Side-chain swaps in a minibinder against a bacterial TRX domain protein

The target is a bacterial spermatogenesis-associated protein 20-like TRX domain-containing protein.

Target sequence: MKKLALLAFLAINLFAAEVAWNDTYEQAQAKAKKESKPLMVLITSEQCRWCRKFEATTLQDEDVITKLNTKFVSVHVTRDKSNYPKNLTAKMVPMHYFLNGEGKVIYSIPGYWPADDYQSILDDALRKTKK

Starting binder sequence: DEGMSPEEQVRMAALLRRAIYAVLDRIREKYPKREAEAVYDYFSEAIKGEPSVATLRLRLRLAEKMLENGLDAFVFSDEDQ

Predicted starting complex, target first:
């Protein structure tokens, strides 16, 4: 009994320990359409101190990971290197886009946000997607 | 929503947009021009025509955090000079 509860606890934490990134924008958009979920597109660059901080802090938050993995389809793209729609501009990075299942931008925001703020951003994006 | 009538929501949204612009003006006064203009342009477009009081309240809170904590979270990498 205790070993099973400990394993379930560890498995829950390990399972929610990272965002379930899709490999490409095209795959993510297709999955978002199929599952009727909003698509979250994180745009970063290679020389971006705040992108690294976002990845190392906010994206490691258990509640953020759980919400992204259960309520969104997520993809990470590198500005000027990855294949993704050109209308998703990113003068500032990290940049966050939320699209509906048809690829229409519903919501966006630039910048590094700590976990509590990012939770509010995710909630607002969900509300706007569901009307 | 917060139990507001449609008329109250319109008035609150207008007040929140004015508050956001006031914060953006303060950002333009305090921070380097390139970064401040990018933030201003983003928020101006994001709040244009936005009807949701909840969204505008969030936008105001986020803008206030930028004013207080700086625009460092919006990195123009060295490659963007």
């Amino acid at each position: 009994m205790k070993k099973l509860a400990l394993l379930a606890f560890l498995a829950i934490n390990l399972f929610a320990a990272e965002v379930a990134w899709n490999d490409t924008y095209e795959q993510a958009q297709a999955k978002a359409k199929k599952e009727s979920k909003p698509l979250m597109v994180l745009i970063t660059s290679e020389q971006c101190r705040w992108c690294r901080k976002f990845e190392a802090t906010t994206l490691q938050d258990e509640d953020v990971i759980t919400k992204l993995n259960t309520k969104f389809v997520s993809v990470h793209v590198t500005r000027d290197k990855s294949n993704y729609p050109k209308n998703l501009t990113a003068k500032m990075v990290p940049m966050h886009y939320f699209l509906n299942g048809e690829g229409k931008v519903i919501y966006s925001i630039p910048g590094y946000w700590p976990a509590d703020d990012y939770q509010s951003i995710l909630d607002d994006a969900l509300r706007k997607t569901k009307k | 929503d917060e139990g507001m009538s449609p008329e109250e929501q319109v008035r609150m949204a207008a007040l929140l947009r004015r508050a956001i612009y006031a914060v953006l003006d303060r950002i333009r006064e305090k921070y380097p021009k390139r970064e401040a203009e990018a933030v201003y342009d983003y928020f101006s477009e994001a709040i244009k025509g936005e009807p949701s009081v909840a969204t505008l309240r969030l936008r105001l809170r986020l803008a206030e955090k930028m004013l207080e904590n700086g625009l460092d979270a919006f990195v123009f990498s060295d490659e963007d000079q």

All structures and binding outcomes here come from computation, and none has been measured.

The first variant, D72V, changes a binder loop aspartate that lies against target Trp50 and hydrogen-bonds to it through the backbone. It scores far below its parent, the starting design. Val72 keeps no steady contact, and binder Glu50 loses its salt bridge to target Lys128. The branched valine may suit the loop's shape poorly.

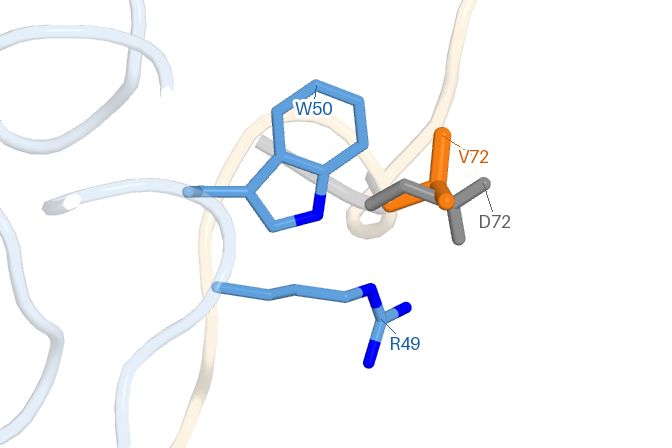
D72V near target Arg49 and Trp50, with the old side chain gray, the new one orange and target residues blue. In every panel, a dashed line is a polar contact in that particular model; the text follows the consensus of the predictions, so the two can differ.

Y42F alters a tyrosine in binder helix 2 that rests on target Ser108, Ile109 and Pro110 and hydrogen-bonds to that strand's backbone. This variant is expected to be a much weaker binder and cannot be placed reliably. Phenylalanine lacks the hydroxyl, so lost reach or lost polarity could be responsible.

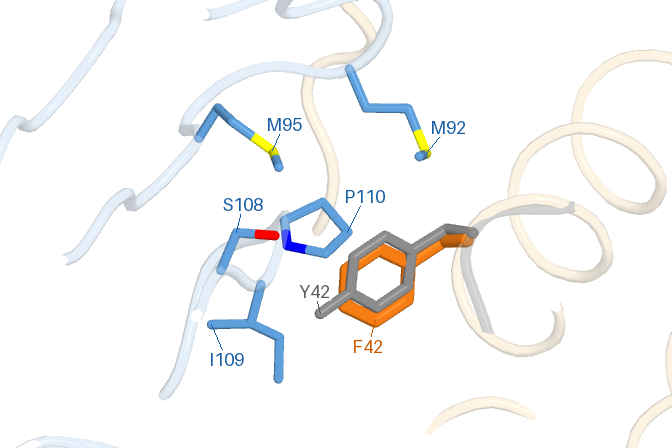
Y42F with target Met92, Met95 and Ser108 to Pro110.

L62R replaces a leucine in binder helix 3 that nestles against target Trp113, Asp117 and Ile121. The variant scores far below the parent. Arg62 pairs with target Asp117 and touches Pro114, but the binder shifts and its Tyr42 leaves the strand. A salt bridge apparently cannot make up for the lost hydrophobic fit.

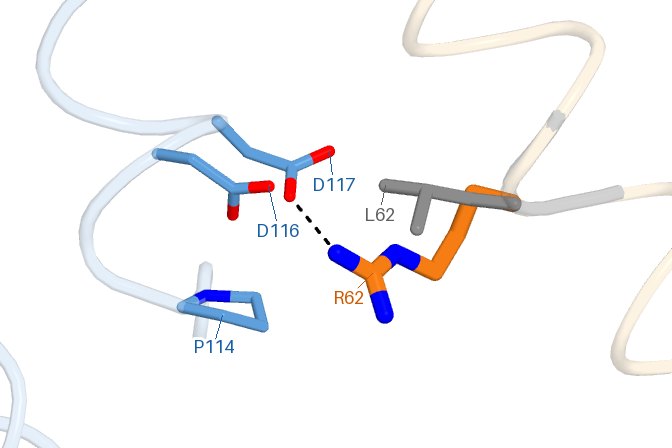
L62R with target Pro114, Asp116 and Asp117.

In M66F/V75W, the binder's old methionine touches target Trp113, while its valine touches Trp50 and bonds backbone to backbone with Val93. A weaker binder is expected. Trp75 retains only the backbone bond, Phe66 has no stable partner, and binder Leu62 loses target Asp117 and Ile121. Either larger ring may fit poorly.

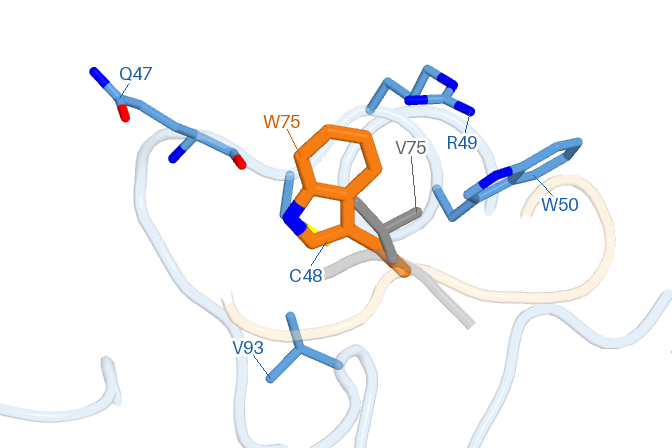
V75W with target Gln47 to Trp50 and Val93.

F76Y adds a hydroxyl to a binder loop residue that leans on target Met92. It scores above the parent and becomes the new parent. Tyr76 makes a backbone bond with target Val93, binder Val39 reaches Met92, and binder Tyr42 trades some strand contacts for hydrogen bonds to target Thr89. The gain may reflect this rearrangement, since the added hydroxyl shows no clear partner.

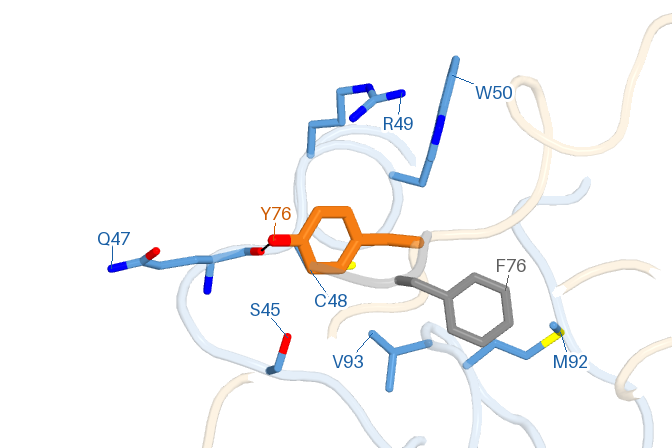
F76Y with target Ser45, Trp50, Met92 and Val93.

F43V/A46S/K65Q changes two binder helix 2 residues that graze the target, Phe43 at Ile109 and Pro110 and Ala46 at Ser108 and Lys128, plus a lysine salt-bridged to target Asp117. The result scores far below the parent, with no dependable binding pose. Losing the charge pair is one plausible cause, but the swaps cannot be separated.

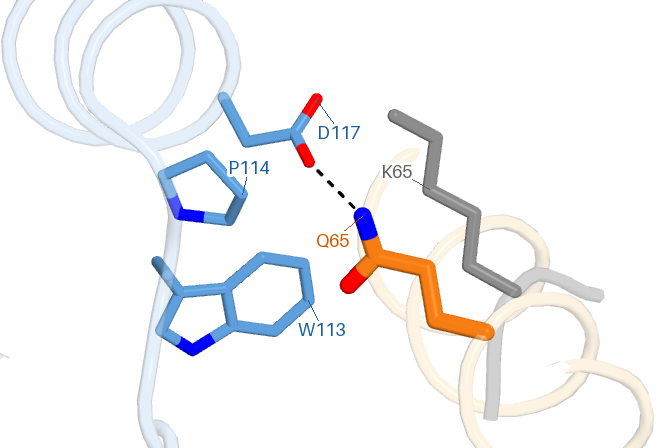
K65Q with target Trp113, Pro114 and Asp117.

A46I/A54G/D78Q involves the same Ala46, a binder helix 3 alanine that brushes target Arg127, and a loop aspartate paired with target Arg79. It is expected to be a far weaker binder, and its placement is uncertain. Isoleucine could crowd the interface, glycine could loosen the helix, and glutamine removes a charge.

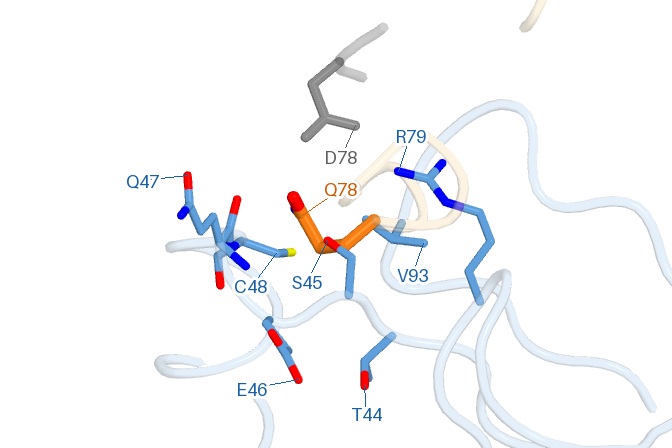
D78Q with target Ser45, Val93 and Arg79.

F43H/A54G revisits two binder positions that only skim the target, at Ile109 and Pro110 and at Arg127 respectively. The pair scores far below the parent and yields no trustworthy pose. Such light contacts do not explain the drop; these residues may instead support the binder's own fold.

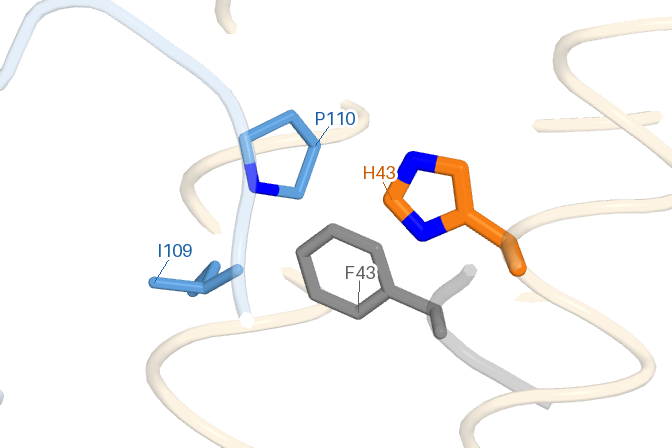
F43H with target Ile109 and Pro110.

R59Y exchanges a binder helix 3 arginine that lies along target Tyr107 and Ile109 and hydrogen-bonds to the Ser108 backbone. A much weaker binder is expected, and no convincing complex emerges. A rigid ring probably cannot copy arginine's combination of a flexible stem and a hydrogen-donating tip.

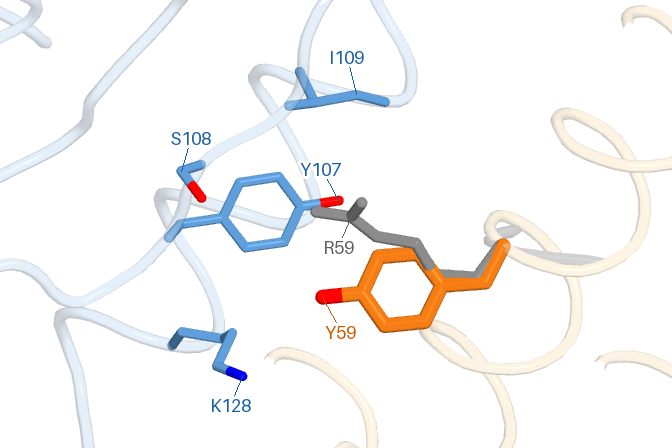
R59Y with target Tyr107 to Ile109 and Lys128.

L62F/A73E/F74V changes the binder leucine at target Trp113, Asp117 and Ile121, an alanine grazing Trp50 and Tyr112, and a phenylalanine that touches Trp113 and bonds to the Tyr112 backbone. This combination scores far below the parent. Phe62 keeps the leucine's partners and adds target Ile109, Glu73 stays peripheral, and Val74 moves to Met92. The loop's lost anchorage is a possible cause.

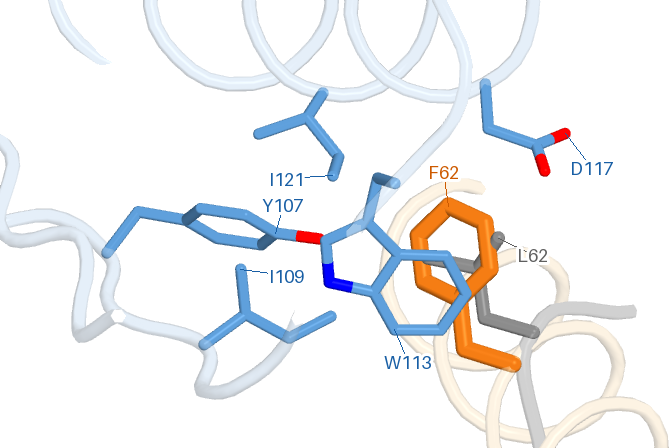
L62F with target Ile109, Trp113, Asp117 and Ile121.

In L58K/R61K/Y76W, the binder's leucine sits against target Ser120, Ile121 and Asp124, its arginine bonds to Asp117 and Ser120, and its tyrosine shares a backbone bond with Val93. The variant is expected to be a much weaker binder, without a reliable pose. A charge beside target Ile121 could be costly, though the other swaps may contribute.

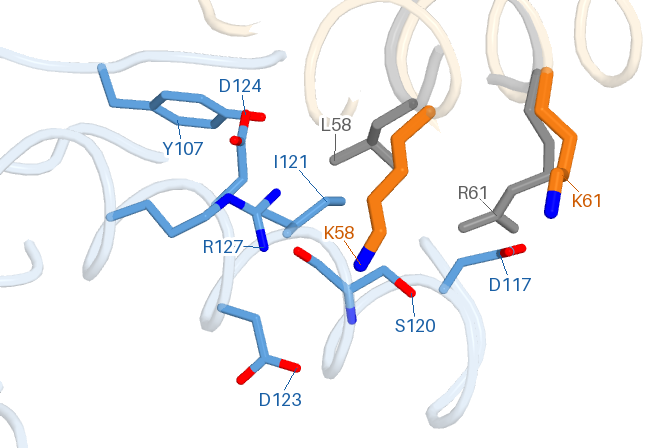
L58K/R61K with target Asp117, Ser120, Ile121 and Asp124.

E50P/K65M swaps a binder loop glutamate that has no steady partner in this parent, along with the lysine paired with target Asp117. It scores far below the parent and finds no secure placement. Both variants lacking binder Lys65 fare poorly, suggesting its charge matters, although proline could also distort the loop.

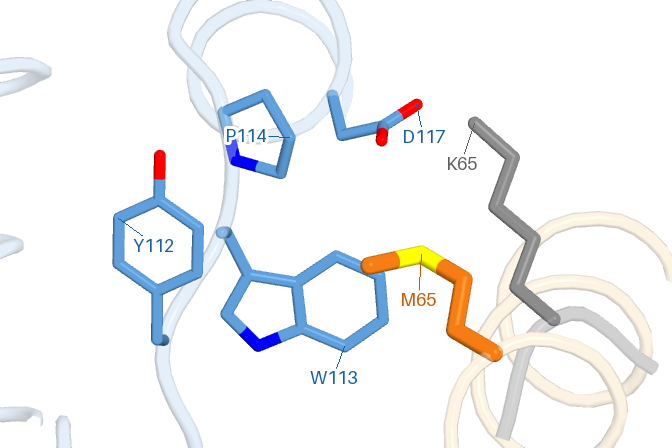
K65M with target Tyr112 to Pro114 and Asp117.

E35M/R61H/D72E changes a binder helix 2 glutamate touching target Met92, the arginine bonded to Asp117 and Ser120, and the aspartate bonded to Trp50. The expectation is a far weaker binder. Met35 and Glu72 preserve their predecessors' contacts, whereas His61 keeps only a hydrogen bond to target Asp117. The shorter, mostly neutral histidine may be the liability.

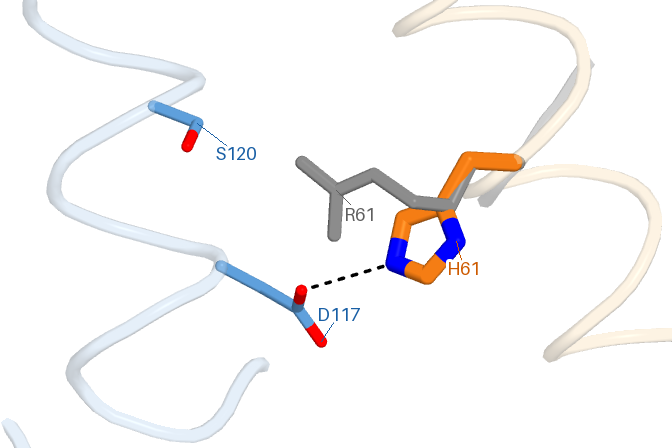
R61H with target Asp117 and Ser120.

E35L/A38S alters two binder helix 2 residues that both rest on target Met92. It scores far below the parent. Neither new side chain holds that contact, and binder Tyr42 loses its hydrogen bonds to target Thr89 and Lys91. The helix seems to lose its seat on this target loop.

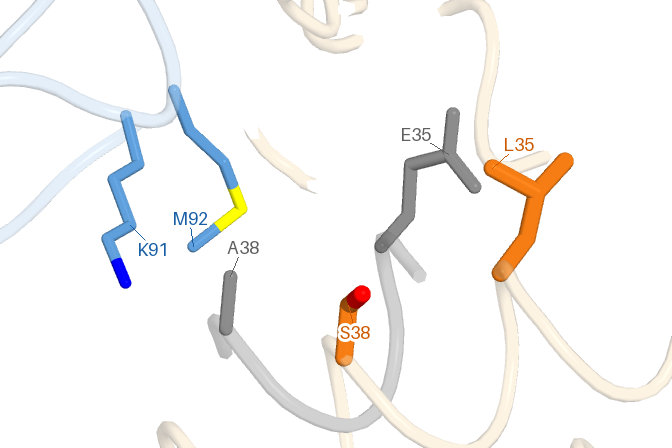
E35L/A38S with target Lys91 and Met92.

D72P/F74E replaces the binder aspartate bonded to target Trp50 and the phenylalanine that contacts Tyr112 and Trp113. This variant is expected to be a stronger binder and takes over as parent. The pose shifts: Pro72 lies against target Trp50 and Tyr112 and assumes the Tyr112 backbone bond, while Glu74 touches Cys48 and Trp50 and bonds to the Val93 backbone. Binder Tyr42 regains its strand hydrogen bonds. Together the swaps appear to slide the loop into a better register.

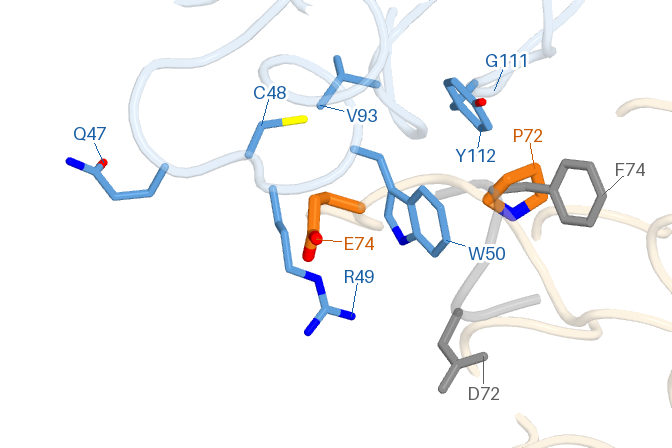
D72P/F74E with target Cys48, Trp50, Val93 and Tyr112.

T55S trims a binder helix 3 threonine that hydrogen-bonds to target Asp124 and Arg127. It scores about level with the parent, which is retained. Ser55 keeps only the bond to target Asp124, so the methyl group and this link to Arg127 seem dispensable.

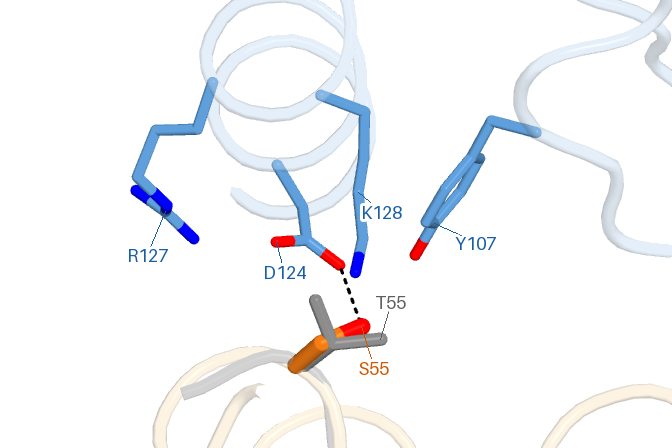
T55S with target Asp124, Arg127 and Lys128.

E74M changes the binder glutamate that contacts target Cys48, Trp50 and Val93. The variant scores far below the parent. Met74 turns to target Met92, as valine did earlier, and binder Tyr42 loses hydrogen bonds to the strand. In this loop arrangement, a hydrophobic side chain may draw position 74 out of register.

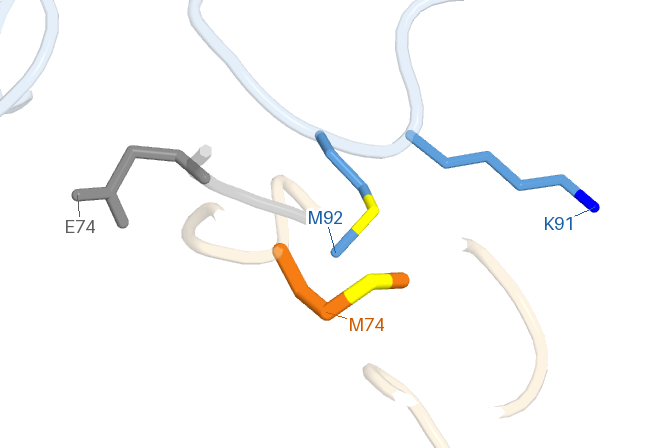
E74M with target Lys91 and Met92.

Y42W/S52D/E74H changes the binder tyrosine spanning target Met92, Met95 and Ser108 to Pro110, a loop serine hydrogen-bonded to Arg127, and the glutamate at Cys48, Trp50 and Val93. It scores above the parent and is kept. Trp42 covers the same surface without the tyrosine's hydrogen bonds, Asp52 forms a salt bridge with target Arg127, and His74 touches Cys48 while keeping the Val93 backbone bond. The broader ring and new charge pair may both help, but no swap is isolated.

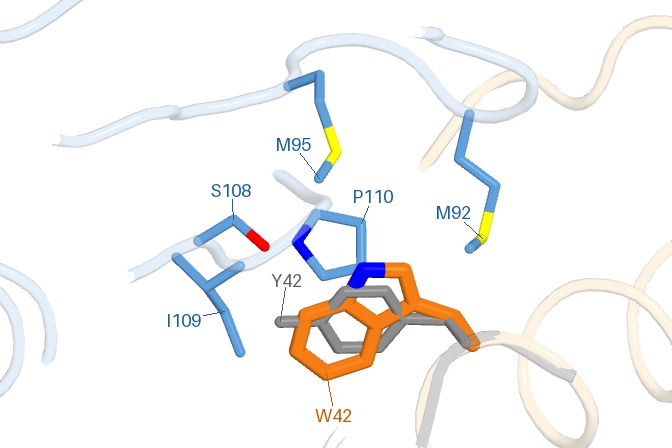
Y42W with target Met92, Met95 and Ser108 to Pro110.

This last variant is the best overall. It carries Y42W/S52D/D72P/F74H/F76Y relative to the start and is expected to be a far stronger binder, with a confidently predicted interface.

Final binder sequence: DEGMSPEEQVRMAALLRRAIYAVLDRIREKYPKREAEAVYDWFSEAIKGEPDVATLRLRLRLAEKMLENGLPAHVYSDEDQ

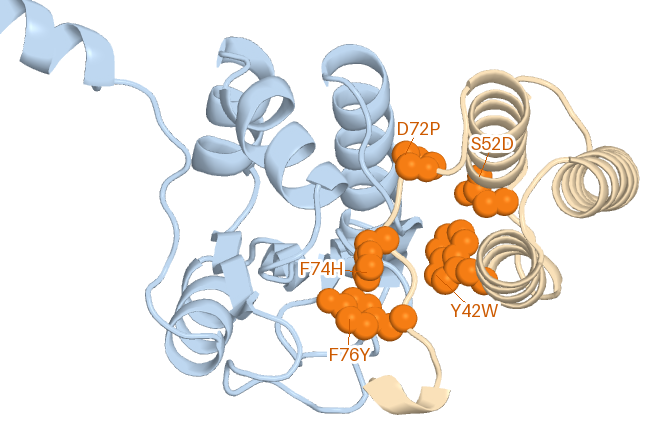
The final complex, with the target pale blue, the binder pale orange and side chains that differ from the start as orange spheres.

The predictions favor a large aromatic residue at binder position 42, tryptophan or tyrosine, over target Met92, Met95 and Ser108 to Pro110, with binder Ala38 beside Met92 and binder Arg59 reaching the Ser108 backbone. In helix 3, they favor hydrophobic Leu58, Leu62 and Met66 across target Ile121 and Trp113, and positive Arg61 and Lys65 facing target Asp117. Acidic binder residues at 50, 52 and 78 complement target Lys128, Arg127 and Lys91, while either threonine or serine at 55 serves target Asp124.

In the binder loop, the favored pattern is Pro72 against target Trp50 and Tyr112, a polar histidine or glutamate at 74 bonding to the Val93 backbone, and Tyr76, which ends up hydrogen-bonded to target Ser45. Single swaps argue against binder Phe42, Tyr59, Arg62, Val72 and Met74, each in the parent tested. Removing the charges opposite target Asp117 or putting glycine in helix 3 also looks unfavorable, though that evidence comes only from combined swaps.